Variants of a minibinder against a HicB family antitoxin

The target is a type II toxin-antitoxin system HicB family antitoxin from Bacteroidota.

Target sequence: MEQMKIASEKIVPIDFDAEELPVEIRELRPVVFREETSYWCLLGPDPHRGIFGNGESVADALEDWLVNLRKRLKQSDENDEVLNYIRDSLNASNRDVW

Starting binder sequence: SMTKREILEEIFSMLEEAVREVDGMGLSEREKRIAVGALSIDRMFALMEKYGVEAAFDQQLKLLEAVRNRSVRRIREALEEIMSN

In silico complex, binder last:
């Protein structure tokens, strides 16, 4: 799946191996970045096609992203390539996400 | 094919409808603002796809910031820029 490349100076490093993080974040490893006055979290080529989150802090952006991811996972899809990638990635971890 | 003005009118009509739908949900005012924001973003992207309106990454961020700040003027400006592509 295509991932938007974010300028490295904007990227917020995340320890995706931290056990306190939800499994979806640890496995999917979305990019967290700062843009002007807020933080964004993005998996995919842009907010329209991918999964995005936004917040005033890194934690808020990740939580918003996770809420949006879980909403999209509940929808029946019609050739949603992002959804298929997410399901394949999570199933490969041998976790039951639904 | 629809003109830019007609597309903008449909988007703003959708925003008004989203507000009315959320008002009927019996939510707190904070919950209403969050729900209207989320619903508006989903529907706005759907309308853009319906009419073949494409936006660059930076244009999408500008639009989402405008929705987050609940600024009708900034939303219009962002959409007009996108439709000028």
């Amino acid at each position: 799946m295509e991932q938007m490349k974010i300028a490295s100076e904007k990227i917020v490093p995340i320890d995706f191996d931290a056990e306190e993080l939800p499994v979806e974040i640890r496995e999917l490893r979305p990019v967290v970045f700062r843009e002007e006055t807020s933080y964004w979290c993005l998996l995919g080529p842009d907010p329209h096609r991918g999964i995005f989150g936004n917040g005033e802090s890194v934690a808020d952006a990740l939580e918003d992203w996770l809420v949006n991811l879980r909403k999209r996972l509940k929808q029946s899809d019609e050739n949603d390539e992002v959804l298929n990638y997410i399901r394949d990635s999570l199933n490969a971890s041998n976790r039951d996400v639904w | 094919s629809m003109t830019k003005r007609e597309i903008l009118e449909e988007i703003f009509s959708m925003l008004e409808e989203a507000v009315r739908e959320v008002d009927g949900m019996g939510l707190s005012e904070r919950e209403k603002r969050i729900a209207v924001g989320a619903l508006s973003i989903d529907r706005m992207f759907a309308l853009m796809e319906k009419y073949g309106v494409e936006a660059a990454f930076d244009q999408q961020l500008k639009l989402l910031e405008a929705v987050r700040n609940r600024s009708v003027r900034r939303i219009r400006e962002a959409l007009e820029e996108i439709m000028s592509n």

All structures and binding outcomes described here are computed predictions rather than measurements.

The first variant makes the change F57Y in the binder's third helix, and it scores far below its parent, the starting design. F57 rests against target M4, I6, L42, D46 and P47, a largely nonpolar patch. With tyrosine there, the complex cannot be modelled reliably. The only addition is a hydroxyl, which suggests that the patch has little room for a polar group or no partner for it.

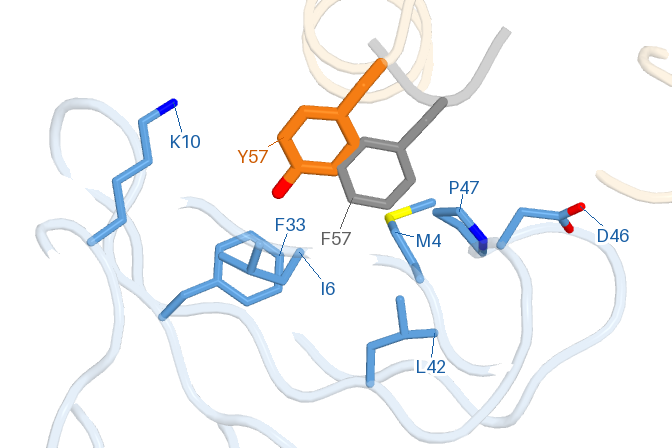
F57Y is shown with the old side chain in gray, the new one in orange, and target residues including M4, I6, L42 and P47 in blue. Throughout, dashed lines are the polar contacts of just the one model drawn; only those that persist from model to model count as bonds in the text.

E65R, on the same helix, is predicted to bind worse than the parent. E65 hydrogen bonds to target S38 and lies against target W40, whereas the arginine variant has no dependable placement. Arginine reverses the charge and cannot accept a hydrogen bond from serine, so that link is probably lost.

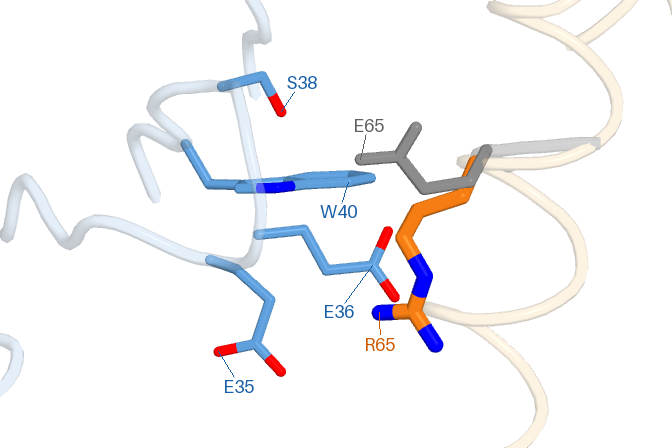
E65R is shown beside target E35, E36, S38 and W40.

With Q60M, the design falls far below the parent. Q60 fits against the target loop containing D46, P47 and H48, hydrogen bonding to D46 and to the backbone of H48. The variant's binding geometry is uncertain, but methionine offers similar length without the amide, so the missing hydrogen bonds are a likely cause.

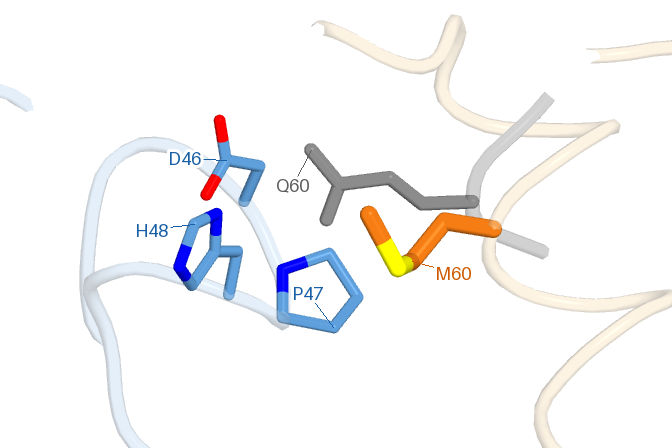
Q60M is laid onto the parent's pose, next to target D46, P47 and H48.

E65V is predicted to bind far worse than the parent, and it yields no trustworthy complex. Valine, like arginine, cannot stand in for glutamate as an acceptor for target S38. Its short, branched side chain may also fall short of target W40 and sit poorly in a helix.

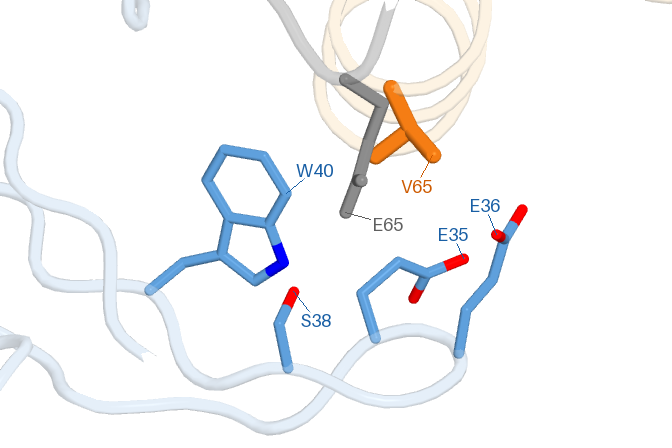
E65V appears with target E35, E36, S38 and W40.

The F57K variant scores below the parent. Its contacts cannot be assigned with confidence, but it trades a flat ring for a flexible chain with a charged tip. That is presumably a poor match for target M4, I6, L42 and P47.

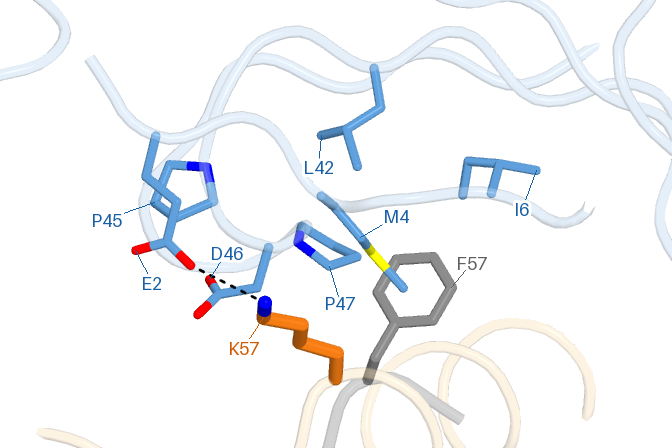
F57K is shown among target residues including M4, I6, L42, D46 and P47.

R68V, farther along the third helix, scores far below the parent. R68 hydrogen bonds to target N54 and forms a salt bridge with target E56. Valine can do neither, which may account for the drop, although the variant has no reliable bound structure to confirm it.

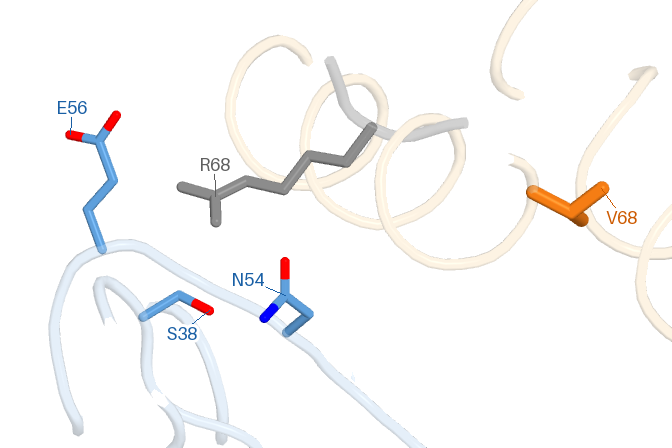
R68V is overlaid on the parent's pose, near target S38, N54 and E56.

Predicted binding is worse with L61Y than with the parent. L61, also in the third helix, leans on W40 in a target strand. The model leaves the tyrosine variant's position unsettled. A rigid, larger ring with a polar tip may fit against the tryptophan less well than leucine does.

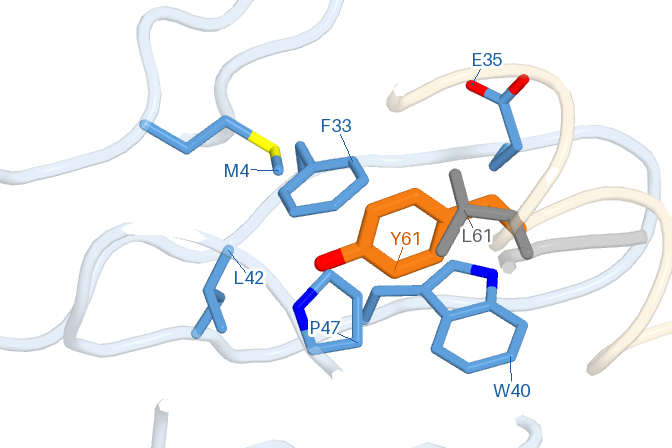
L61Y is drawn with target residues including F33, E35, W40 and L42.

R68L is predicted to bind far worse than the parent, with no well-defined docking. Leucine suits a helix better than valine, so helix preference alone is an unlikely explanation for the two results. Both side chains lack the charge and hydrogen bond donors that arginine presents to target N54 and E56.

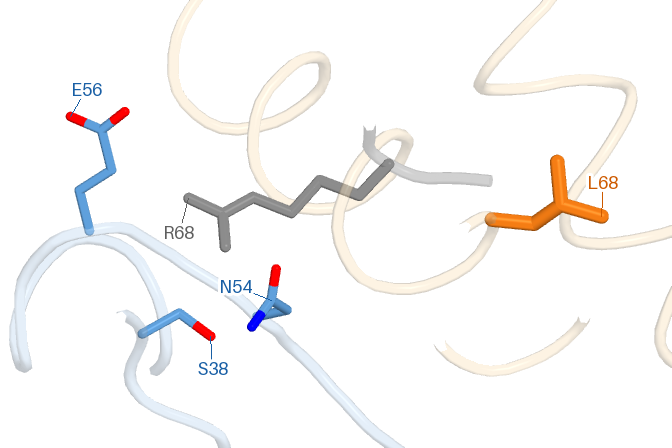
R68L is placed on the parent's pose beside target S38, N54 and E56.

L61A lands far below the parent. The variant cannot be placed securely on the target, but alanine keeps only a methyl group where leucine reached target W40. The likely cost is a gap in the nonpolar packing.

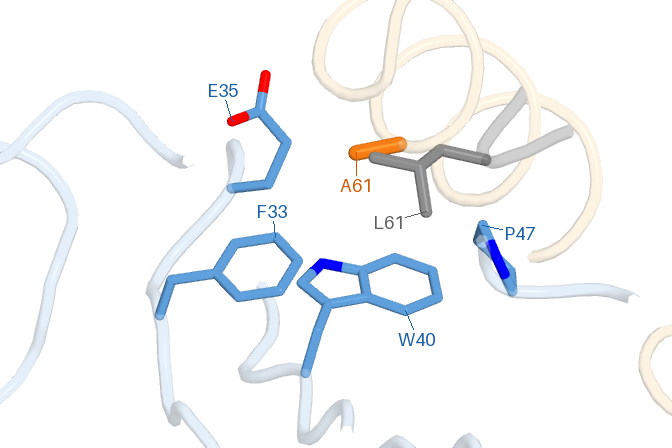
L61A appears alongside target F33, E35, W40 and P47.

The L61G variant is predicted to bind far worse than the parent, and its binding mode is also unresolved. Glycine leaves no side chain to cover target W40 and may loosen the helix. Taken with tyrosine and alanine, it suggests that this position needs nonpolar bulk of about leucine's size and shape.

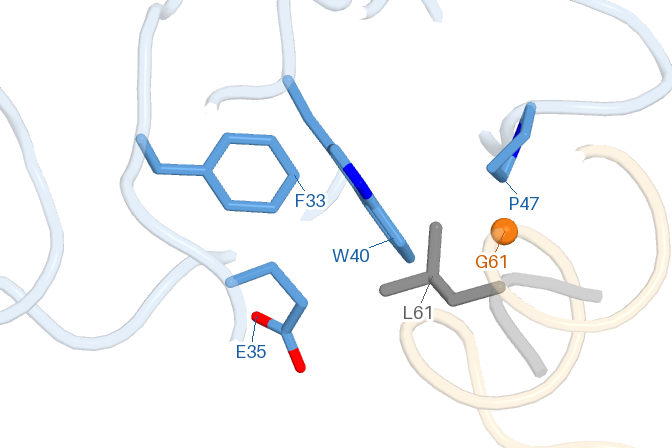
L61G is shown with target F33, E35, W40 and P47.

V36L, in the binder's second helix, scores about level with the parent and is not carried forward. Neither valine nor leucine makes a lasting contact with the target, consistent with a mild change outside the interface having little effect.

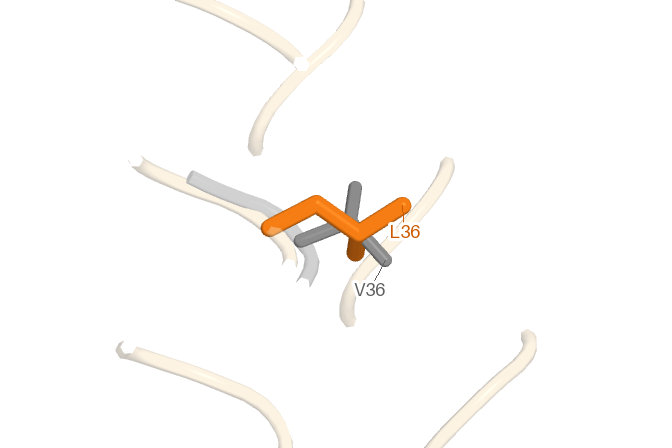
V36L is shown with no target residue close enough to draw.

F57R puts the design far below the parent. No credible complex emerges to replace the packing of F57 on target M4, I6, L42 and P47. Although target D46 is close by, neither arginine nor lysine shows any net benefit from its charge, so the site seems to prefer a purely nonpolar ring.

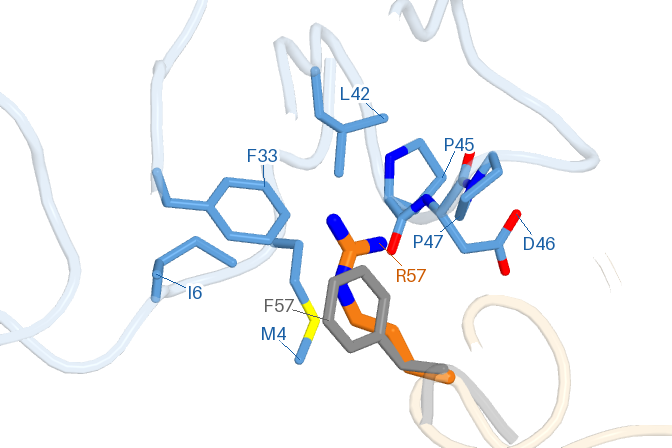
F57R is superimposed on the parent's pose, among target residues including M4, I6, L42, D46 and P47.

E49D, in the second helix, is predicted to bind better than the parent. E49 only grazes target H48, whereas D49 lies against it and makes a hydrogen bond. Aspartate keeps the charge on a chain one carbon shorter, which probably holds the carboxylate at a better distance from the histidine with less flexibility. This variant becomes the parent.

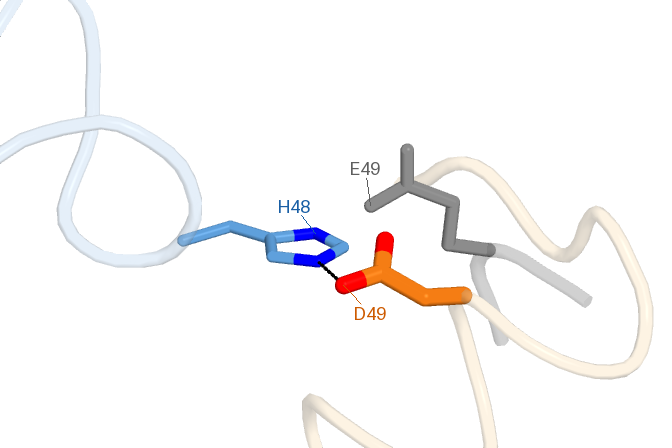
E49D is shown next to target H48.

Adding A38R gives a variant that scores far above the parent. A38, in the second helix, has no persistent target contact, while R38 reaches a target helix, forming a salt bridge with D64 and resting on V67. Elsewhere, binder R30 gains a salt bridge with target D60, and binder R33 a hydrogen bond to target N54. The gain may therefore reflect broader engagement of the second helix and need not come from the new side chain's own contacts. The parent now carries A38R/E49D.

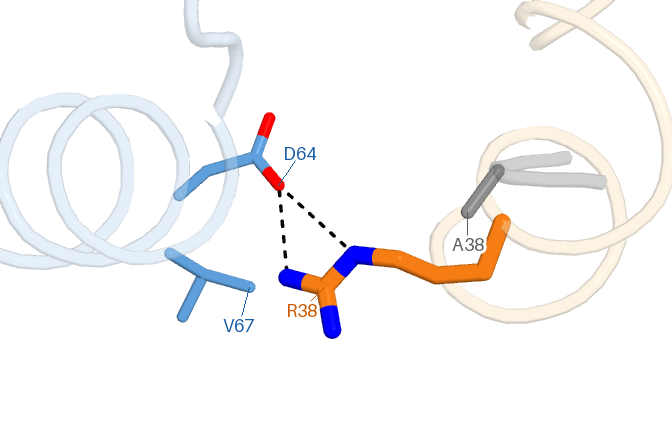
A38R is drawn with target D64 and V67.

Q60N is predicted to bind far worse than this parent. N60 still touches target P47 but loses the hydrogen bonds to target D46 and the H48 backbone, and the salt bridge from binder R38 to target D64 also disappears. Asparagine has the amide without the length, and methionine the length without the amide, so this loop appears to require both.

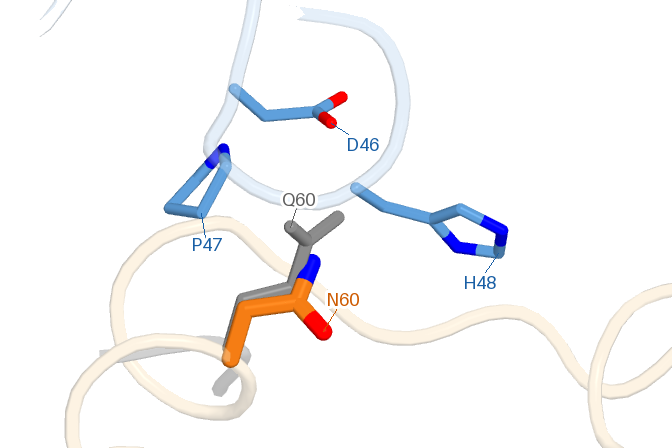
Q60N appears beside target D46, P47 and H48.

I41D, in the second helix, scores above the parent. I41 sits against target F52, which D41 hardly reaches. Binder L61 picks up contact with target F33, and binder R68 settles against target N54 while losing a salt bridge it makes in the parent with target D64. A small shift in how the binder sits may be responsible, but the contacts do not clearly explain why giving up nonpolar packing helps. The parent becomes A38R/I41D/E49D.

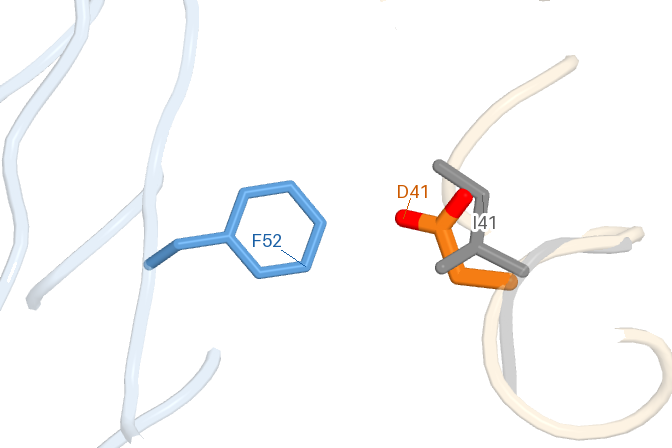
I41D is shown with target F52.

R38P leaves predicted binding about unchanged, and the parent keeps its arginine. Proline gives up the salt bridge with target D64 and the packing on V67, while binder R33 gains contact with target E56. That salt bridge thus seems dispensable here. The contacts do not explain why proline, which usually disrupts helices, is tolerated.

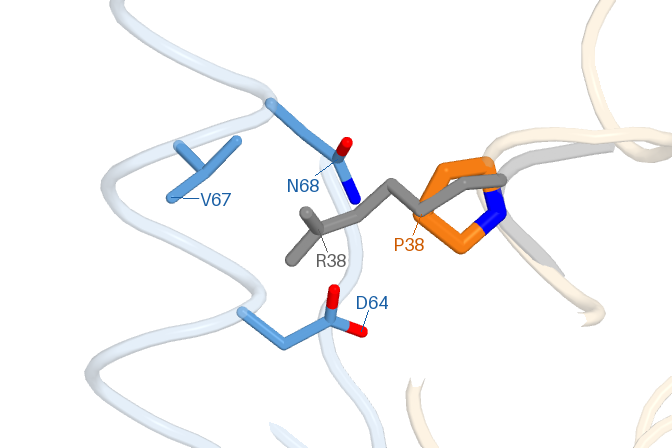
R38P is shown near target D64, V67 and N68.

The R38L variant scores about the same as the parent and is not adopted. L38 loses the salt bridge but stays against target V67, and its backbone hydrogen bonds to target K71. Binder R30 and R68 gain salt bridges with target E63 and D64, respectively, and binder D41 packs against target F52. These gains might offset the loss, though the proline result suggests that the position is simply permissive in this parent.

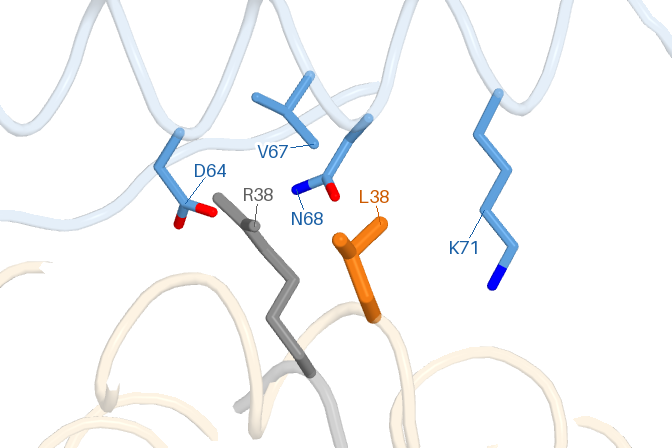
R38L appears with target D64, V67, N68 and K71.

D41H is predicted to bind worse than the parent. Where D41 only brushes target F52, H41 packs against both F52 and P47 and hydrogen bonds to the P47 backbone, and binder R68 regains its salt bridge with target D64. The added contacts do not explain the decline. Since histidine and isoleucine both score below aspartate, a small or negatively charged side chain may suit this position.

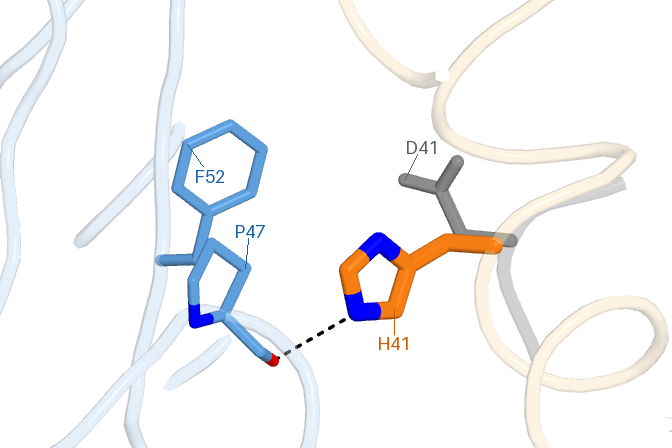
D41H is drawn beside target P47 and F52.

The best design overall carries A38R/I41D/E49D. It is predicted to bind far better than the starting design, and its interface is modelled with confidence.

Final binder sequence: SMTKREILEEIFSMLEEAVREVDGMGLSEREKRIAVGRLSDDRMFALMDKYGVEAAFDQQLKLLEAVRNRSVRRIREALEEIMSN

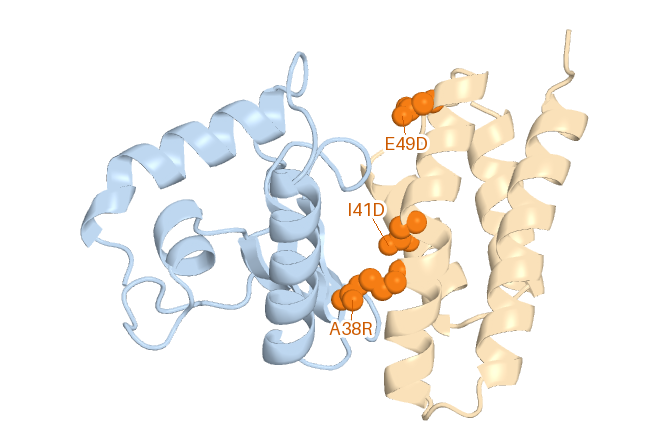
The whole final complex is shown with the target in pale blue, the binder in pale orange and the side chains of A38R/I41D/E49D as orange spheres.

For this target, the predictions favor a nonpolar core on the binder's third helix. That means phenylalanine at 57 for the target patch around M4, I6, F33, L42 and P47, and leucine at 61 for target F33 and W40. Around that core they favor glutamine at 60 for target D46 and the H48 backbone, glutamate at 65 for target S38, and arginine at 68 beside target N54. Binder F45 and L64 extend the packing around target P47, and binder D42 pairs with target K71, though no variant tests these positions.

On the second helix, the predictions favor aspartate at 49 to meet target H48, and aspartate at 41 despite its scant contact. Binder R30 and R33, also untested, add polar links to target D60 and N54. Arginine at 38 scores far above alanine, but leucine and proline match it once D41 is present. The changes to avoid are polar or charged groups at 57, a much smaller residue or tyrosine at 61, a shorter or amide-free side chain at 60, arginine or valine at 65, aliphatic replacements at 68, and histidine or a return to isoleucine at 41.